Target, PTS system lactose-specific EIIA component: MMATKEEISMVGFALVAYAGDARTAAVHALDAAEAGDFDKANELVEKAQQDINEAHNQQTQLLSQEAGGAEMDVTFIMVHGQDTLMTTMLLIDETRYMIRMFKRIKELENKQ

Starting binder, a 66-residue minibinder: MRLSRRERILAEAIRYAARVVRLARAINSSPDFGSGDRDGRRALRALERAARRLRRFLDDLDREDR

A model of the two together, with the target as the first chain:
Amino acid sequence: MMATKEEISMVGFALVAYAGDARTAAVHALDAAEAGDFDKANELVEKAQQDINEAHNQQTQLLSQEAGGAEMDVTFIMVHGQDTLMTTMLLIDETRYMIRMFKRIKELENKQ
Amino acid sequence: MRLSRRERILAEAIRYAARVVRLARAINSSPDFGSGDRDGRRALRALERAARRLRRFLDDLDREDR
């Protein structure tokens, strides 16, 4: 079954939506880490990762159709969705890094 | 009263950490983040640079505490 242009566009919009949810969770994780609540920060960054994993699952389903011989049109929203997803993954990685840095700051403040 | 060198470095590290949070919030507020948009990619690189500079400040403090 060939994926329609409409189906590919819907996946592109979903990628953008999941990436948006992930970015919001990542910022909330940073807020929690800045406040010293590292358990909440870790929970929120894992939620951000789960949102990205959902986006990847939808991409993988489309890629499986293409590998099975389906013709697939590339749309601008799909390109935008993929680009947004990739940069959001980088933001999540930096969020994890910053949670560690906030922990180090807290430890250094306590050594005073 | 003057701040010690350690206190000044720690204060600078805290300011850099706050800057990283503000950059992340600005990135999250951009409707076009993640496209081929140069502003979004520039903001992400600035965030990465600020986070790396913060790490260097903290490494310096760890060496002084040893």

Each effect reported here rests on a computed assessment of the interface in a predicted structure, so neither structures nor outcomes were measured.

## Design 1

With A18R in helix 1 and F33Y in helix 2, predicted binding was stronger than for the starting binder. Ala18 had only grazed target Glu34, whereas Arg18 formed a salt bridge with it. Tyr33 gave up the contacts of Phe33 with target Arg23, Thr84 and Thr87 and only brushed Phe76 and His80. The new charge pair may have outweighed that loss, although neither replacement was tested alone. This design became the reference.

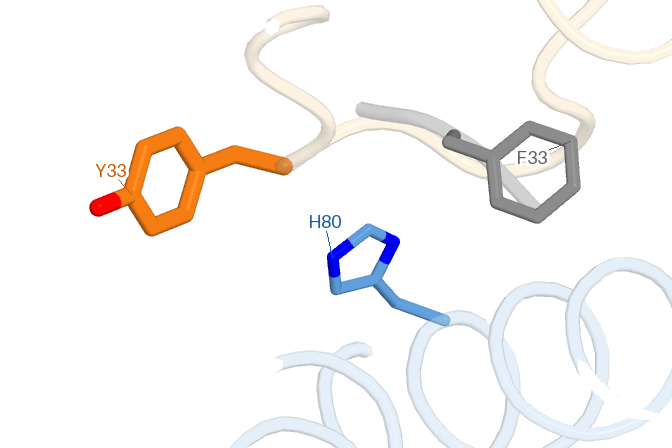
F33Y near target His80, with the old binder laid onto the new pose, the old side chain in gray, the new one in orange and target residues in blue. Dashes in these pictures mark polar contacts in a single prediction; the discussion ignores those that don't recur across predictions.

## Design 2

R41K and E48K, both in helix 3, increased predicted affinity. Lys41 lost the salt bridge that Arg41 had made with target Asp83. Glu48 had pressed against the like-charged target Glu94, and Lys48 kept the packing without the repulsion, which plausibly accounted for the gain. Both replacements were carried into the new reference.

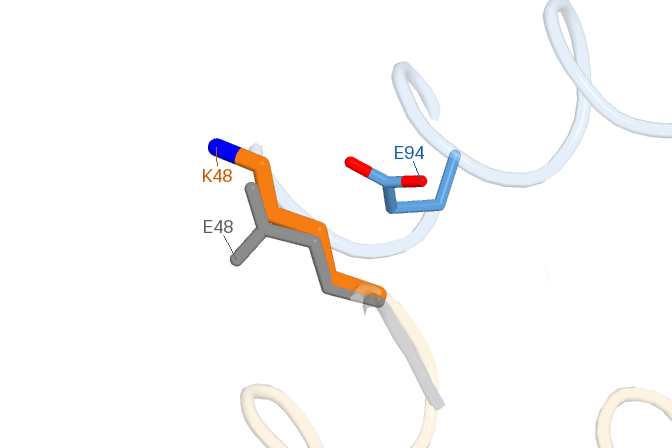
E48K beside target Glu94.

## Design 3

Y33F in helix 2 and G36F in the following loop gave a poorer predicted binder. Unlike the reference's Tyr33, which had no steady contact, Phe33 packed on target Arg23 and Thr87, and its backbone hydrogen-bonded to Thr84. Phe36 reached target Phe76, Val79 and His80, where glycine had only grazed Asp83. The added contacts did not explain the decline, though losing a flexible glycine may have strained the loop. The reference was retained.

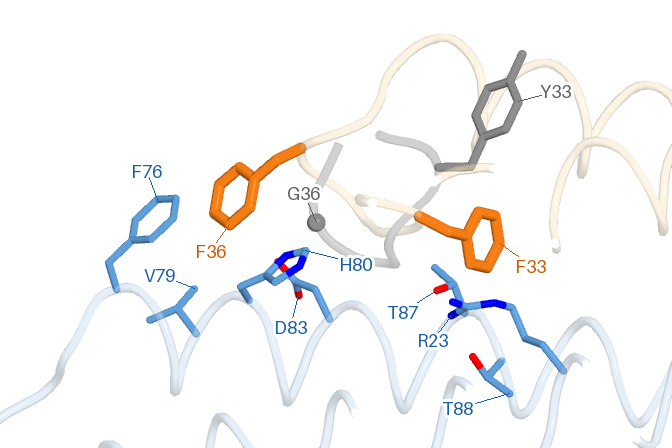
Y33F and G36F with target Arg23, Phe76, His80, Asp83 and Thr87.

## Design 4

Predicted binding was much weaker with I14V in helix 1 and K48R and R55L in helix 3. In the reference, these positions packed on target Ile105, Glu94 and Met101, respectively. Leucine would have removed the like-charge approach of Arg55 to target Arg104, while valine offered less nonpolar surface than isoleucine. The complex could not be modelled with confidence, leaving the cause unresolved, and the replacements were dropped.

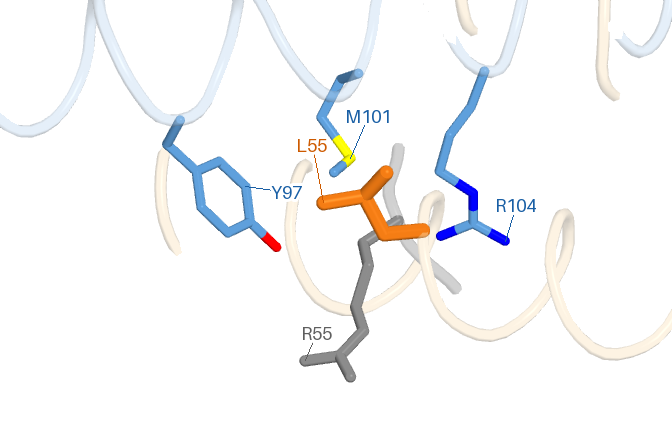
R55L laid onto the reference pose, near target Tyr97, Met101 and Arg104.

## Design 5

The design carrying L10I in helix 1 and D59E in helix 3 scored far below the reference. Leu10 had rested on target Glu109, and Asp59 had formed a salt bridge with target Arg104. Both replacements conserved chemical character but altered branching or reach, so side-chain geometry may have mattered. No reliable pose was available to check this, and neither was kept.

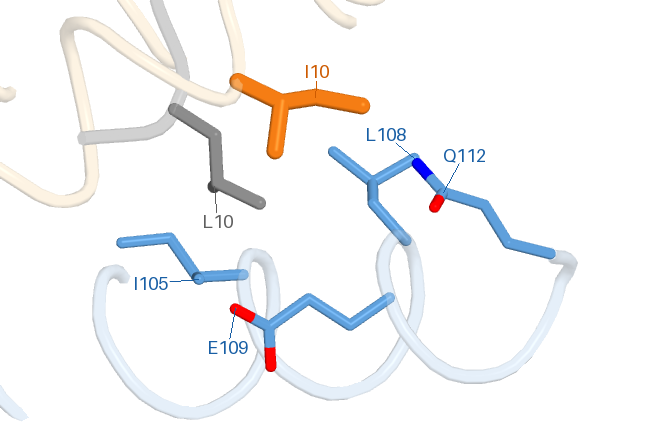
L10I with target Ile105, Leu108, Glu109 and Gln112.

## Design 6

E7A in helix 1, combined with A51N and L58I in helix 3, sharply decreased predicted affinity. Position 7 remained marginal to target Gln112, and Asn51 added a hydrogen bond to target Glu94 while staying on Tyr97. Leu58 had lain against target Met101, Arg104, Ile105 and Leu108, but Ile58 retained only Arg104 and Ile105. Binder Leu54 also lost target Ile105, and binder Asp59 lost its salt bridge. The β-branched isoleucine may have fitted this largely nonpolar patch poorly. The reference stood.

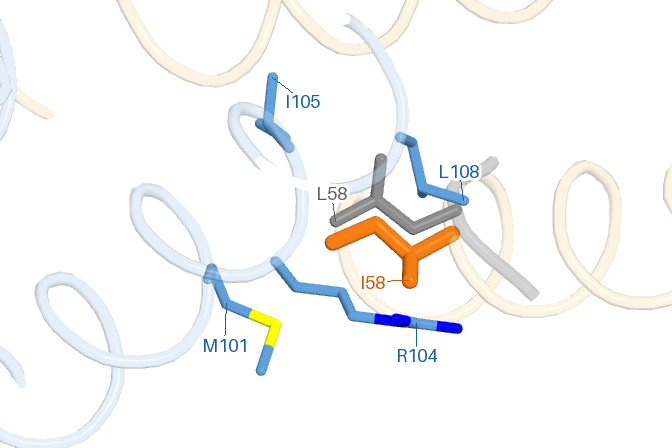
L58I against target Met101, Arg104, Ile105 and Leu108.

## Design 7

R18T and N28G, both in helix 1, produced a much poorer predicted binder and were discarded. Thr18 hydrogen-bonded to target Glu34, which Arg18 only grazed in the reference model, despite the salt bridge seen earlier. Asn28 had packed on target Arg23 and Val27 and hydrogen-bonded to both the side chain and backbone of Thr24. Gly28 offered only a backbone hydrogen bond to Arg23. Losing the asparagine's combination of packing and polar contacts was a likely cause.

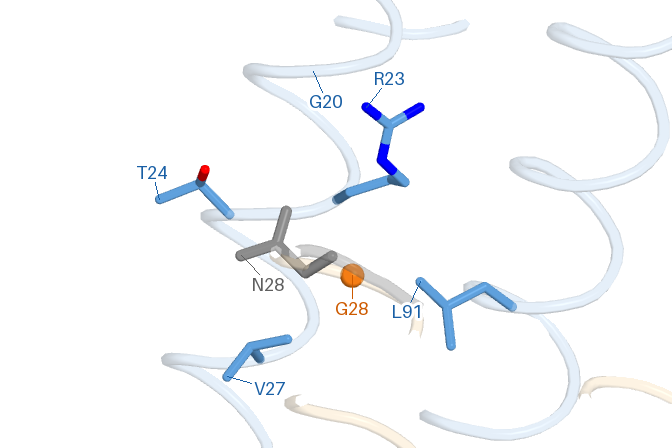
N28G near target Arg23, Thr24 and Val27.

## Design 8

With R25I and N28F in helix 1 and R52Q in helix 3, predicted binding was far weaker. Isoleucine could not reproduce the salt bridge from Arg25 to target Asp31, nor glutamine that from Arg52 to target Glu94. Phenylalanine lacked the amide with which Asn28 engaged target Thr24. These explanations remained tentative because no dependable pose emerged. The reference was unchanged.

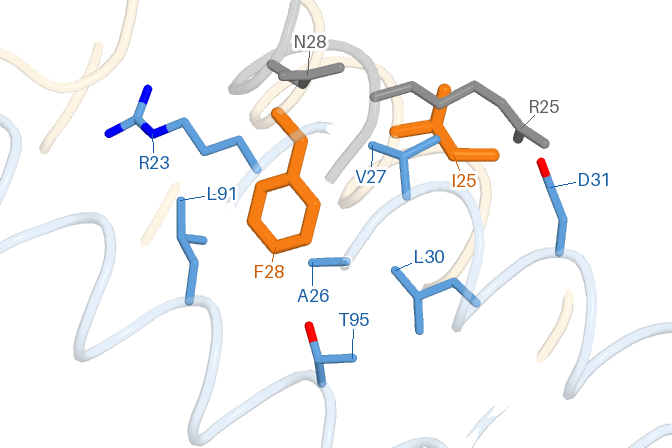
N28F and R25I with target Arg23, Val27, Leu30 and Asp31.

## Design 9

Y33F in helix 2, together with L61V and D62E in helix 3, scored above the reference. Position 33 had no steady target contact before or after, and Val61 packed on target Leu108 as Leu61 had. Glu62 preserved the salt bridge from Asp62 to target Arg104 and also reached Leu108, which binder Leu10 now touched too. Better coverage of that leucine may have helped, although no replacement was isolated. This design became the reference.

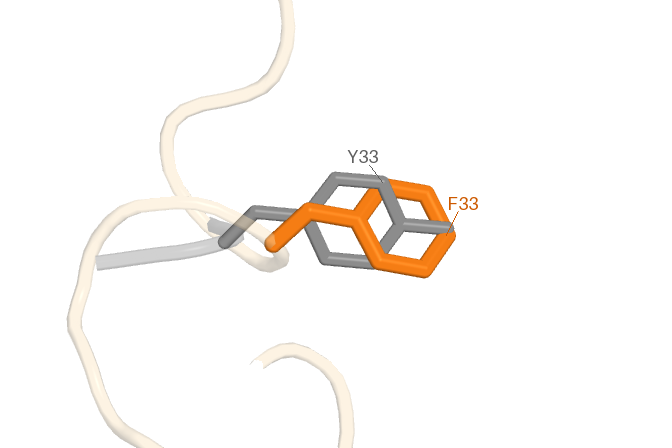
Y33F, with no target residue close enough to be drawn.

## Design 10

Predicted affinity decreased steeply with R25K in helix 1 and R55V in helix 3. Lys25 kept the salt bridge to target Asp31 and added packing on Val27. Val55 still touched target Met101 and avoided the like charge of Arg104, but lost the contact Arg55 had made with Tyr97. Binder Ile14 also left target Ile105, and binder Arg6 and Asn28 lost hydrogen bonds to the target backbone, suggesting that helix 1 had shifted. Neither replacement was adopted.

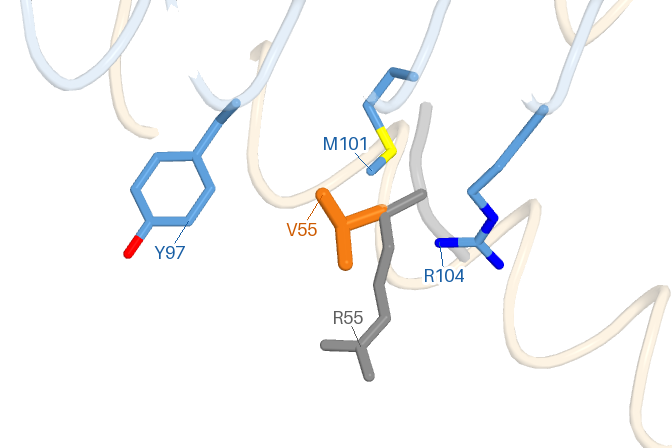
R55V near target Tyr97, Met101 and Arg104.

## Design 11

I14Y and V21K in helix 1 made a far poorer predicted binder. Tyr14 stayed on target Ile105, as Ile14 had. Lys21 left target Phe102, the partner of Val21, to pack on Leu30 and Asp31 and form salt bridges with Asp31 and Glu34. Binder Arg52 lost its packing on target Tyr97. The new charge pairs may not have compensated for the lost nonpolar contact, or tyrosine may have been too bulky. The reference was kept.

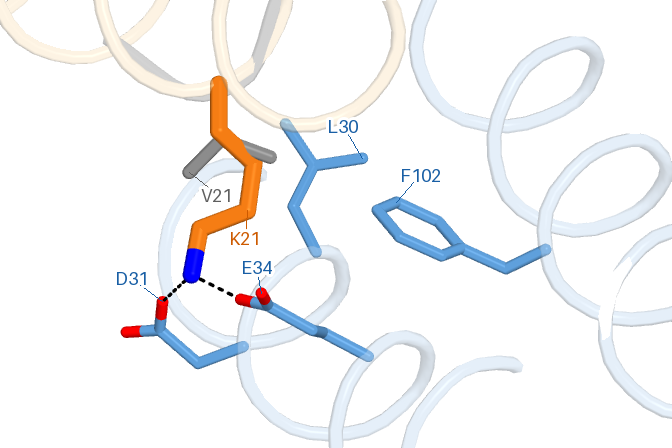
V21K among target Leu30, Asp31, Glu34 and Phe102.

## Design 12

R25V and N28L in helix 1, with A51N in helix 3, scored well below the reference and were not carried forward. The helix 1 replacements removed the groups that had bonded to target Asp31 and Thr24, while Asn51 put a larger, polar side chain where alanine had rested on target Tyr97. The pose was too uncertain to interpret, but the result resembled design 8, which also made positions 25 and 28 nonpolar.

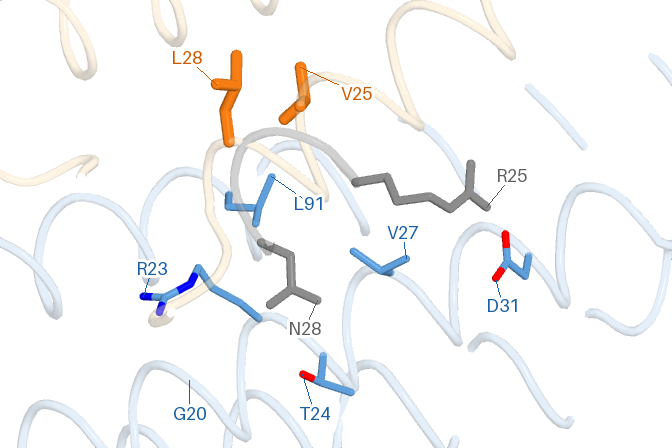
N28L and R25V laid onto the reference pose, near target Arg23, Thr24, Val27 and Asp31.

## Design 13

A17E in helix 1 and R52T in helix 3 left predicted binding much weaker. Glu17 kept the contact of Ala17 with target Phe102 but brought a negative charge against target Glu34. Thr52 lost both the salt bridge to target Glu94 and the packing on Tyr97. Binder Ile14, Asn28 and Leu54 also lost contacts. Repulsion at position 17 was a plausible contributor, and the reference stayed in place.

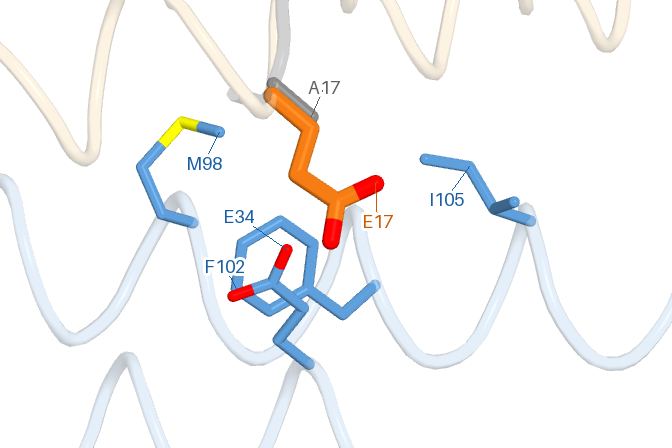
A17E with target Glu34, Met98, Phe102 and Ile105.

## Design 14

Predicted affinity decreased with I27H and N28K in helix 1. His27 packed on target Arg23 and Leu91, which Ile27 had only brushed. Lys28 lay against target Arg23, Thr24 and Val27 but lacked the hydrogen bonds of Asn28, and binder Asp37 moved near the like-charged target Asp83. Packing alone apparently did not substitute for the asparagine's hydrogen bonds. Both replacements were dropped.

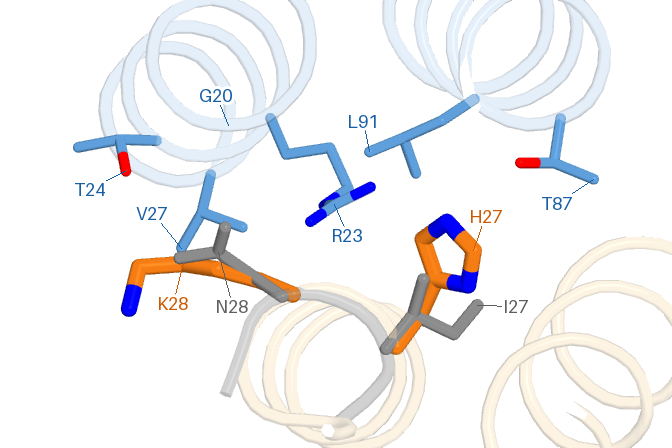
N28K and I27H near target Arg23, Thr24, Val27 and Leu91.

## Design 15

A17M in helix 1 and R52W in helix 3 yielded a poorer predicted binder. Met17 extended beyond target Phe102 to Glu34 and Ile105, while Trp52 lost the salt bridge to target Glu94 and only grazed Tyr97. As in design 13, a larger residue 17 coincided with binder Ile14 leaving target Ile105 and binder Asn28 losing its hydrogen bond to the Thr24 backbone. The extra bulk may have displaced helix 1. The reference was retained.

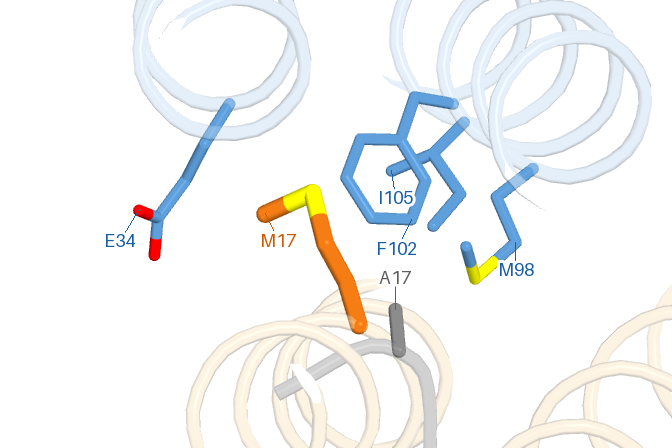
A17M against target Glu34, Met98, Phe102 and Ile105.

## Design 16

With R52I and L54V in helix 3, predicted binding was essentially unchanged. Ile52 lost the salt bridge to target Glu94 and made only slight contact with Tyr97. Val54 kept target Met101 but not Met98 or Ile105, while binder Ala51 gained Met98. This tolerance suggested that Arg52 was dispensable, and that the declines in designs 8, 13 and 15 owed more to their helix 1 replacements. The reference was not replaced.

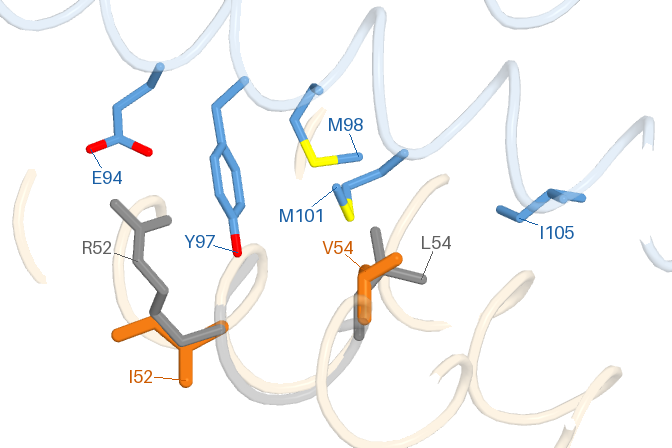
L54V and R52I with target Glu94, Tyr97, Met98, Met101 and Ile105.

## Final design and target preferences

Design 9 was the best overall, with a confidently modelled interface and far stronger predicted binding than the starting binder. It carried A18R, R41K, E48K, L61V and D62E, with position 33 restored to phenylalanine.

Final sequence: MRLSRRERILAEAIRYARRVVRLARAINSSPDFGSGDRDGKRALRALKRAARRLRRFLDDVEREDR

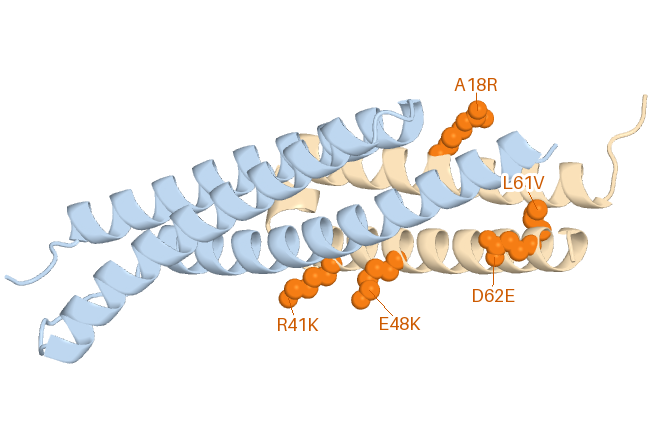
The final complex, with the target in pale blue, the binder in pale orange and side chains differing from the start as orange spheres.

Because replacements were always combined, individual preferences remained inferences. The predictions favored nonpolar side chains from helices 1 and 3 along target Met98, Met101, Phe102, Ile105 and Leu108. These included binder Leu10, Ile14 and Leu58, with a small Ala17 and Val21 against Phe102. Small Ala51 and long Arg55 suited target Tyr97, while valine was tolerated at binder positions 54 and 61.

Around this patch, the predictions favored binder Asn28 hydrogen-bonded to target Thr24, Arg25 paired with target Asp31, Arg18 near target Glu34, Lys48 beside target Glu94, and acidic Asp59 and Glu62 facing target Arg104. Steady contact from binder position 33 and the salt bridge from position 52 appeared unnecessary. The predictions disfavored acidic residues next to target Glu34 or Glu94, bulk at binder position 17, loss of the polar side chains at 25 and 28, and new contacts gained at the expense of the nonpolar packing.